Nanobody replacements against a DUF2867 protein

The target is a DUF2867 domain-containing protein from Streptomyces.

Target sequence: MDATEIPTLPFIDEHTTTVEANAAAVWRELDALMHGARGFRVAVSTPGHELALVGHHPFSTYALIFHLDEATSGHTRLTAQTRARFPGRAGTLYRRLVIGTGGHALVVRHMLRRVRKRAPQGRGELRDQPPPTCRQSTT

Starting nanobody, numbered sequentially along its chain: EVQLQASGGGLVQAGGSLRLSCAASRSISSGYPFGWYRQAPGKQRELVASILGEIYTYYPDSVKGRFAISRDNAENTVYLQMNSLKPEDTAVYYCNTYKGLFREFWGQGTQVTVSS

Predicted complex (target, then binder):
């Protein structure tokens, strides 16, 4: 799956946190968190702005999209959006086990919390500044 | 965290059978999907069997009717029964499981070689 196919996936959820660090520091921690993780591929990597990961499993196809927005100096809004499809009867069951139980939301919130805690400790001096286009959820 | 160990590979003649095992380091629930994959030299890794729960299985056409995946949750083990083996089934076989959408865990591979 490439980046142009991400919009074809149904919206699942979106989680937001504010990190007390600039976008470069947040990006560094996000990239480190996701580096070497298996089961997905990087579809979009725009340092300081957007990281989109895609994966395909027998019972689900998904994208996890991170957006960074440095609304004020030294503070970054980090948003994680999930889009996924769950094909067939087995996919429907798997959706209930993963999404319906709240398990996916807990994992994403844990990832965001790790970035929020670690990025201020590792604050760097480099800044990349293409501002993201923030998008509002419609569903 | 789940650690997986695949075993049971070896050399077998065409037409023969082999049973692979994938032992999990922790108790597994029916909510953990499992898959068997194979990779021949110079080729991409491909799915050959998957299971969710006890009854939702998938096989690509290349192995359908010849391979059967099963799980034993009491033993924390997933099996791949391979029958009517062909030389083109020669590969390193890997098992995996995943939790949620993006957390995957892979076992070390076991070599299967099918001679003519």
């Amino acid at each position: 799956m490439d980046a142009t196919e991400i919009p074809t996936l149904p919206f699942i959820d979106e989680h937001t946190t504010t990190v007390e660090a600039n976008a470069a520091a947040v990006w560094r921690e996000l990239d480190a968190l996701m580096h070497g993780a298996r089961g997905f591929r990087v579809a979009v990597s725009t340092p300081g702005h957007e990281l989109a990961l895609v994966g395909h499993h027998p019972f689900s196809t998904y994208a996890l999209i991170f957006h960074l927005d440095e609304a004020t100096s030294g503070h970054t809004r980090l948003t994680a959006q999930t889009r996924a499809r769950f094909p067939g009867r087995a996919g429907t069951l798997y959706r209930r086990l993963v999404i319906g139980t709240g398990g996916h939301a807990l994992v994403v919130r844990h990832m965001l919390r790790r970035v929020r805690k670690r990025a201020p400790q590792g604050r760097g001096e480099l800044r990349d500044q293409p501002p993201p286009t923030c998008r509002q959820s419609t569903t | 965290e789940v650690q997986l160990q695949a075993s049971g590979g070896g050399l077998v003649q065409a037409g023969g059978s082999l049973r692979l095992s994938c032992a999990a380091s922790r108790s597994i629930s029916s909510g953990y999907p499992f898959g068997w994959y194979r990779q021949a030299p110079g080729k991409q890794r491909e799915l050959v069997a998957s299971i969710l729960g006890e009854i939702y299985t998938y096989y690509p056409d290349s192995v359908k009717g010849r391979f059967a995946i099963s799980r034993d949750n009491a033993e924390n083990t997933v099996y791949l029964q391979m029958n009517s083996l062909k030389p083109e089934d020669t590969a390193v076989y890997y098992c995996n499981t995943y939790k949620g959408l993006f957390r995957e865990f892979w076992g070390q591979g076991t070599q299967v070689t099918v001679s003519s």

All structures and binding changes here are computed rather than measured.

1. We begin with G100V+L101P+F102W in the binder's CDR3. G100 and L101 make backbone hydrogen bonds to target Y94 and H57, respectively, while F102 lies against target Y62, L64, H104, V107 and M111. In this variant, predicted recognition improves over the starting design. V100 now meets target H104 and V107, P101 rests on H57 and Y62, and W102 reaches V108. Together they probably fill this largely hydrophobic surface better, and we keep all three.

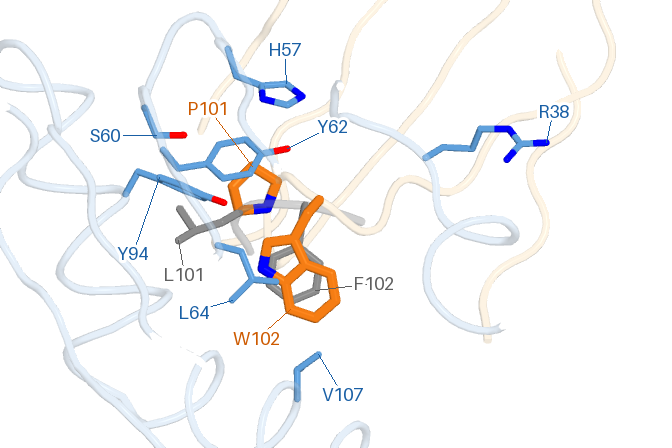
F102W and L101P near target H57, Y62, L64 and V107, with old side chains gray, new ones orange and target residues blue. Only one of the repeated predictions is pictured each time, with dashes for its possible hydrogen bonds; the text counts only contacts that most of the models share.

2. Next comes S30I+G31S+K99F. Binder S30 and G31 graze target L97, and K99's backbone bonds to target Y94. In silico, these replacements should raise affinity. S31 settles against L97, while F99 keeps the bond and adds target V98, G103 and V107. Burying more nonpolar surface is the likely benefit, and all three carry forward.

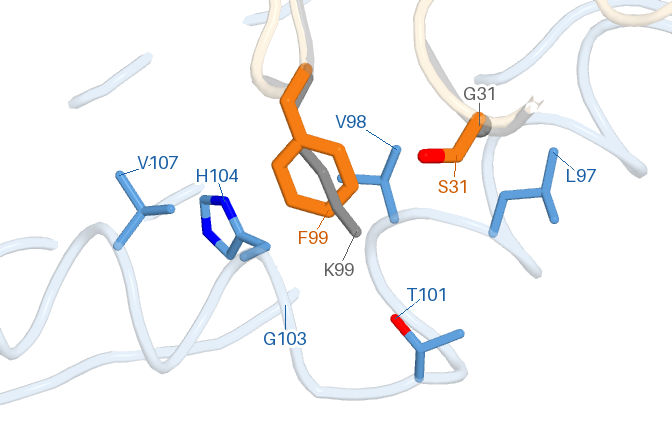
K99F and G31S with target L97, V98, G103 and V107.

3. In CDR2 we try I51Y+L52F+Y56L. I51 brushes target F59, while L52 and Y56 together cover target F59, R89, A90, L93 and Y94. What happens to predicted binding is that it falls sharply. F52 reaches target L97, but L56 retains only A90, and binder L47 and Y58 leave target P58. Lost coverage may explain it, and we keep the step 2 design.

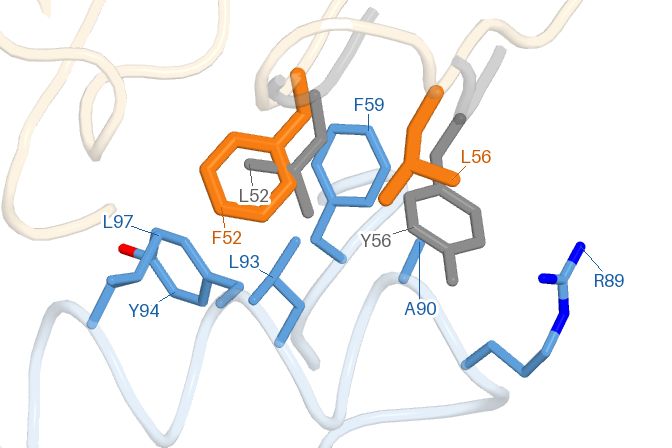
L52F and Y56L with target F59, R89, A90 and L93.

4. S31V+Y98I changes the serine against target L97 and the tyrosine against target H57 and Y94. In the model, this renders the binder far less sticky. No reliable pose emerges, so we can only suspect that the aromatic ring is missed.

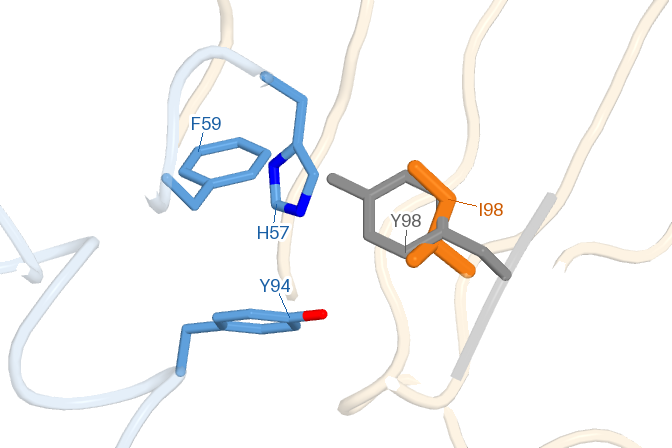
Y98I with target H57, F59 and Y94.

5. W102M+R103E replaces the tryptophan on the target's Y62 and L64 patch and an arginine whose backbone bonds to target R38. This variant is predicted to perform far worse than the best design so far. M102 keeps target M111 but otherwise moves to M34 and A37, and E103 makes no stable contact. The loop seems to lose its anchoring.

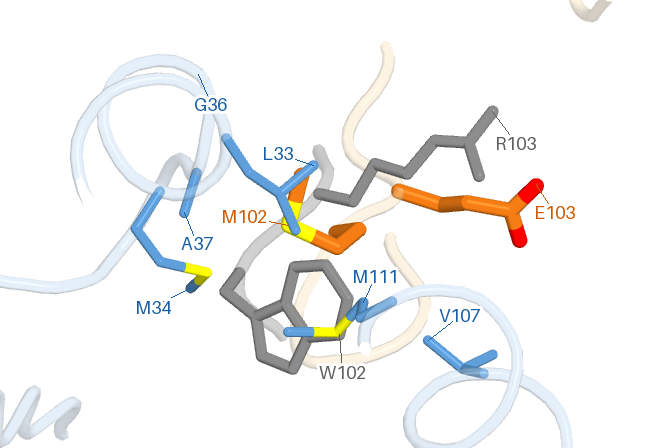
W102M and R103E near target M34, A37 and M111, with the old binder laid onto the new pose.

6. L52E+Y56R puts charges where the binder covers target F59 and the helix around A90 and L93. The modelled association is strongly disfavored relative to the best design so far. The pose is uncertain, but burying charges on this mostly nonpolar patch is plausibly costly.

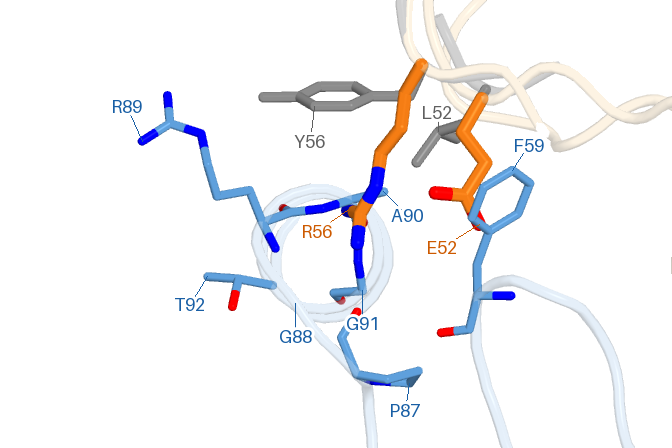
L52E and Y56R laid onto the earlier pose, near target F59, R89 and A90.

7. I28L+E54N changes two binder residues with no lasting target contact. In this variant, predicted recognition improves over the best design so far. Neither new residue engages the target either. Elsewhere, binder I30 takes over from S31 on target L97, S50 gains target P58, and P101's backbone bond switches from target Y62 to H57. The contacts offer no clear explanation, but both replacements carry forward.

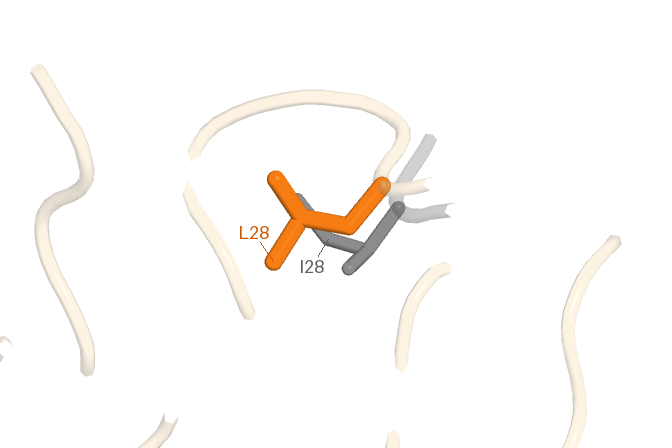
I28L, with no target residue close enough to draw.

8. Now we take S50A+R103D. S50 sits against target P58 and F59, and R103 pairs backbones with target R38. In silico, this should lower affinity greatly. A50 preserves its contacts, but D103 loses the bond, and binder F99 and V100 leave target V107. That suggests a disturbed CDR3, and we stay with the step 7 design.

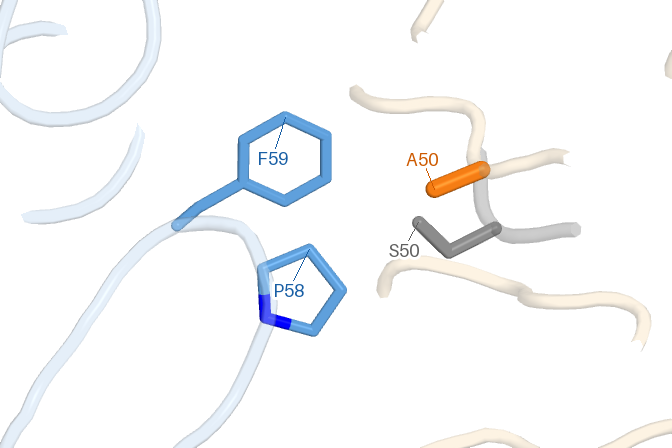
S50A with target P58 and F59.

9. Y56K+P101T+W102F alters the binder's contacts with the target's R89 helix, its H57 and Y62, and its patch around L64. Computed binding goes down steeply. Without a dependable pose, we cannot separate the effects of the new charge, the lost proline and the smaller ring.

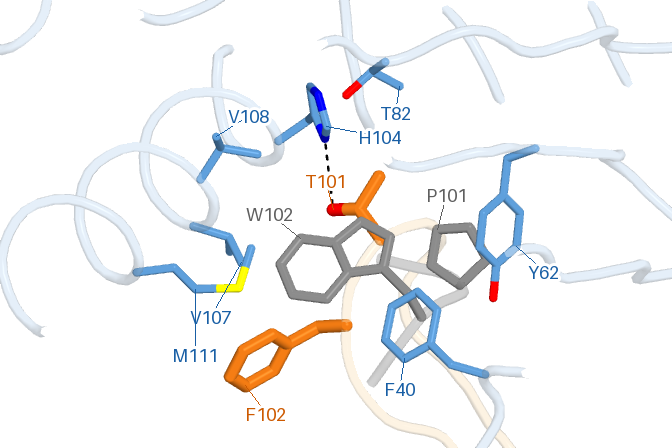
W102F and P101T with target Y62, H104, V107 and M111.

10. Y98P+P101R replaces two residues that lean on target H57, with Y98 also touching target Y94. The pair is predicted to make the binder much less sticky. We get no trustworthy pose, though adding one proline and removing another could reshape CDR3.

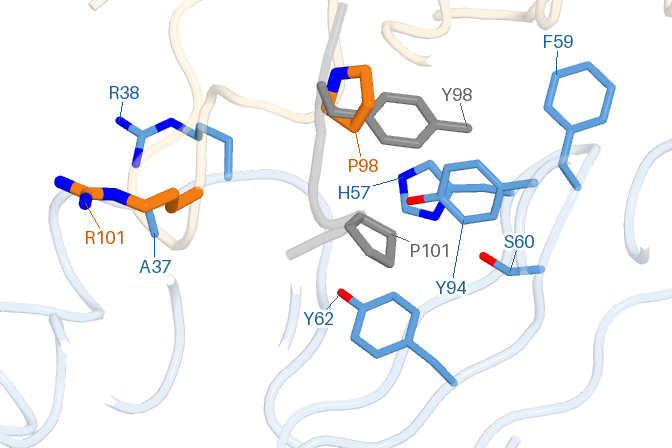
Y98P and P101R laid onto the earlier pose, near target H57, Y62 and Y94.

11. This step is S31G+L52I+W102F. S31 only skims the target, L52 touches target F59, L93 and Y94, and W102 spans the L64 patch. The variant is expected to perform far worse than the best design so far. I52 loses target L93, F102 trades target V108 for H104, and binder E104 and W106 lose interactions with target R38. Even conservative replacements apparently can loosen the fit.

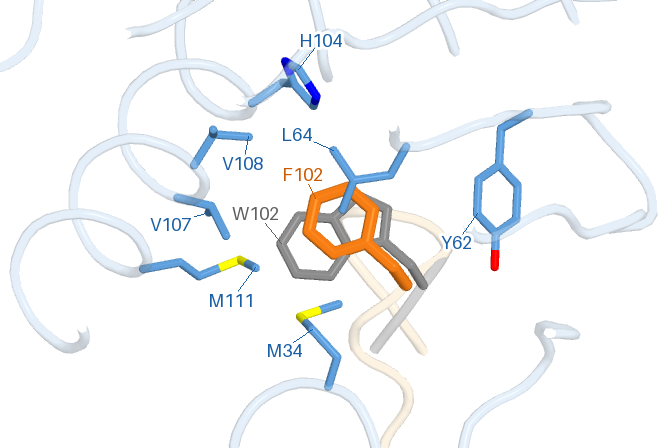
W102F with target Y62, L64, H104 and V108.

12. Y56L+Y98R+F99P removes three aromatic rings, which lie near target L93, H57 and V98, respectively. For this binder, predicted association is heavily disfavored relative to the best design so far. Its placement is unresolved, so lost packing and a strained loop remain only possible reasons.

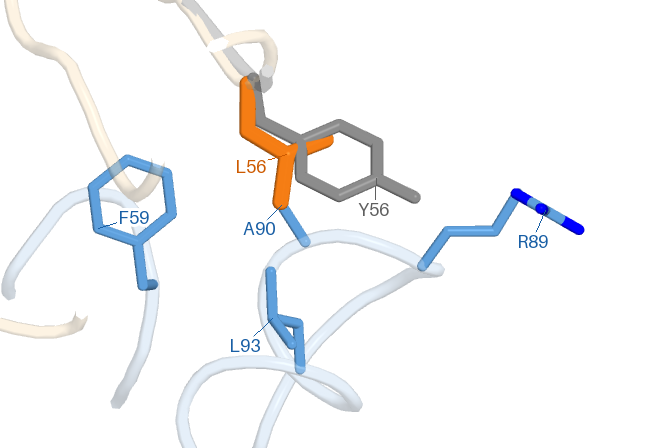
Y56L laid onto the earlier pose, near target R89, A90 and L93.

13. V100F+P101Y enlarges the valine on target H104 and V107 and the proline on target H57 and Y62. Predicted recognition is much poorer than in the best design so far. Both rings find new partners, including target T82, but binder F99 and E104 lose their backbone bonds to target Y94 and R38. The bulk probably displaces the loop, at a cost the added contacts cannot repay.

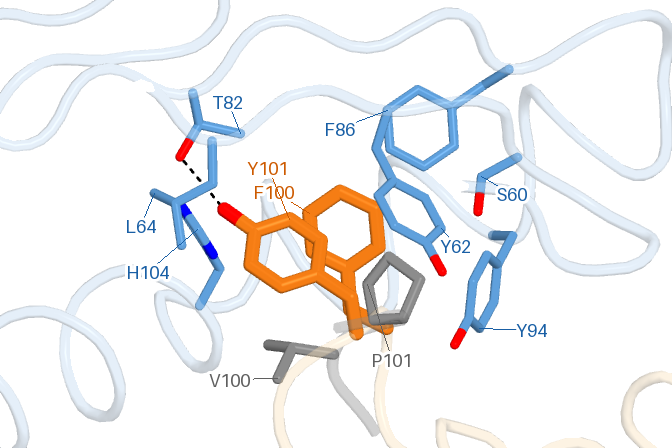
V100F and P101Y with target Y62, T82, F86 and H104.

14. In I30S+P33L+W102F, the old I30 touches target L97, P33 touches target F59 and Y94, and W102 covers the L64 patch. In silico, affinity should drop substantially. The pose shifts: S30 only grazes L97, L33 exchanges Y94 for target H57, and F102 meets just target M34 and M111. The combination seems to unseat the binder.

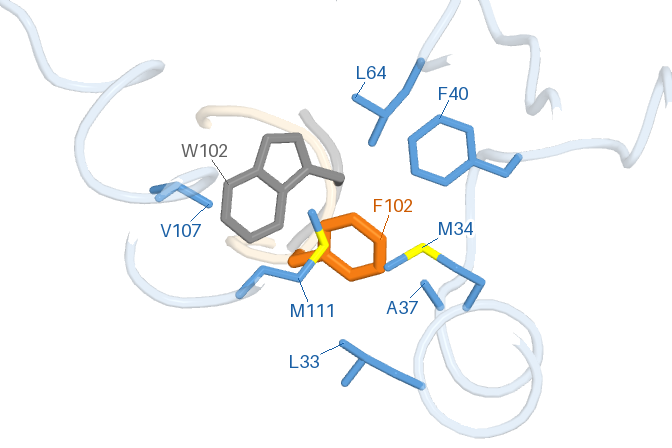
W102F near target M34, L64 and M111, with the old binder laid onto the new pose.

15. F99S+W102I shrinks two binder aromatics that both touch target V107. What happens to modelled binding is a large fall. S99 loses its backbone bond and nearly all its packing, while I102 keeps target L64, V107 and M111 but misses Y62 and V108. Less buried hydrophobic surface is the likely reason.

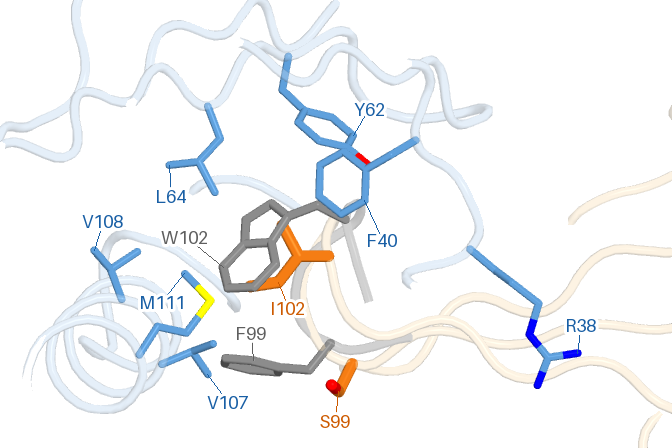
W102I and F99S with target Y62, L64, V107 and V108.

16. Y58N+V100G changes a binder tyrosine with no persistent contact and the valine against target H104 and V107. By prediction, this leaves the binder far less sticky. N58 stays unengaged, G100 bonds to target Y94 in place of F99 but loses the valine's packing, and P101 leaves target H57. Glycine may leave a gap and make the loop too flexible.

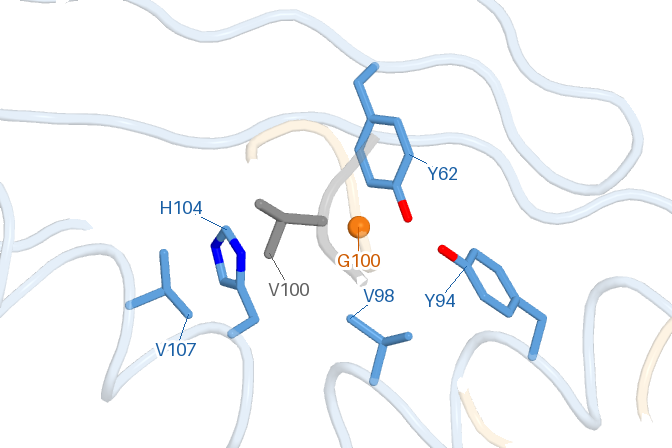
V100G with target Y94, H104 and V107.

The best design overall comes from step 7 and carries I28L+S30I+G31S+E54N+K99F+G100V+L101P+F102W. It is predicted to bind far better than the start, with a confidently modelled interface.

Final sequence: EVQLQASGGGLVQAGGSLRLSCAASRSLSISYPFGWYRQAPGKQRELVASILGNIYTYYPDSVKGRFAISRDNAENTVYLQMNSLKPEDTAVYYCNTYFVPWREFWGQGTQVTVSS

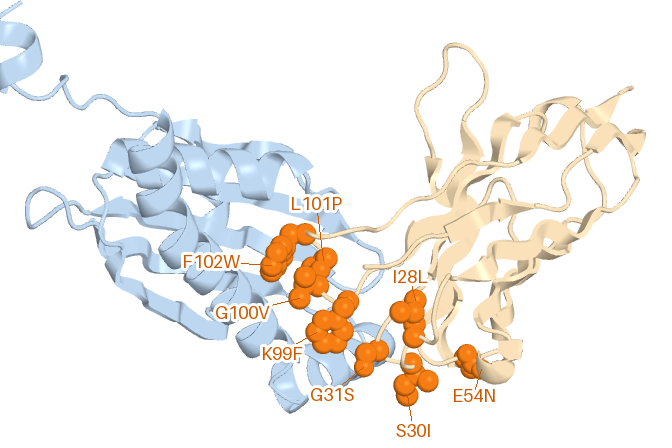
The final complex, with the target pale blue, the binder pale orange and side chains that differ from the start as orange spheres.

So what does this target want? Every step changes several residues, so preferences at single positions are inferences. The predictions favor a hydrophobic, closely fitted CDR3: aromatic Y98 against target H57 and Y94, F99 against target V98, G103 and V107, compact V100 and P101, and a broad W102 across target Y62, L64, V107, V108 and M111. They also favor preserving this loop's backbone bonds to target Y94, H57 and R38, the last made by binder R103 and E104.

Outside CDR3, they favor small P33 and S50 beside target F59, nonpolar I30 and L47 on target L97 and P58, and leucine 52 and tyrosine 56 along the target helix bearing L93. They argue against charges at binder positions 52 and 56, acidic residues at 103, losing the rings at 98 and 99, shrinking W102, glycine at 100, and bulky rings at 100 and 101 together.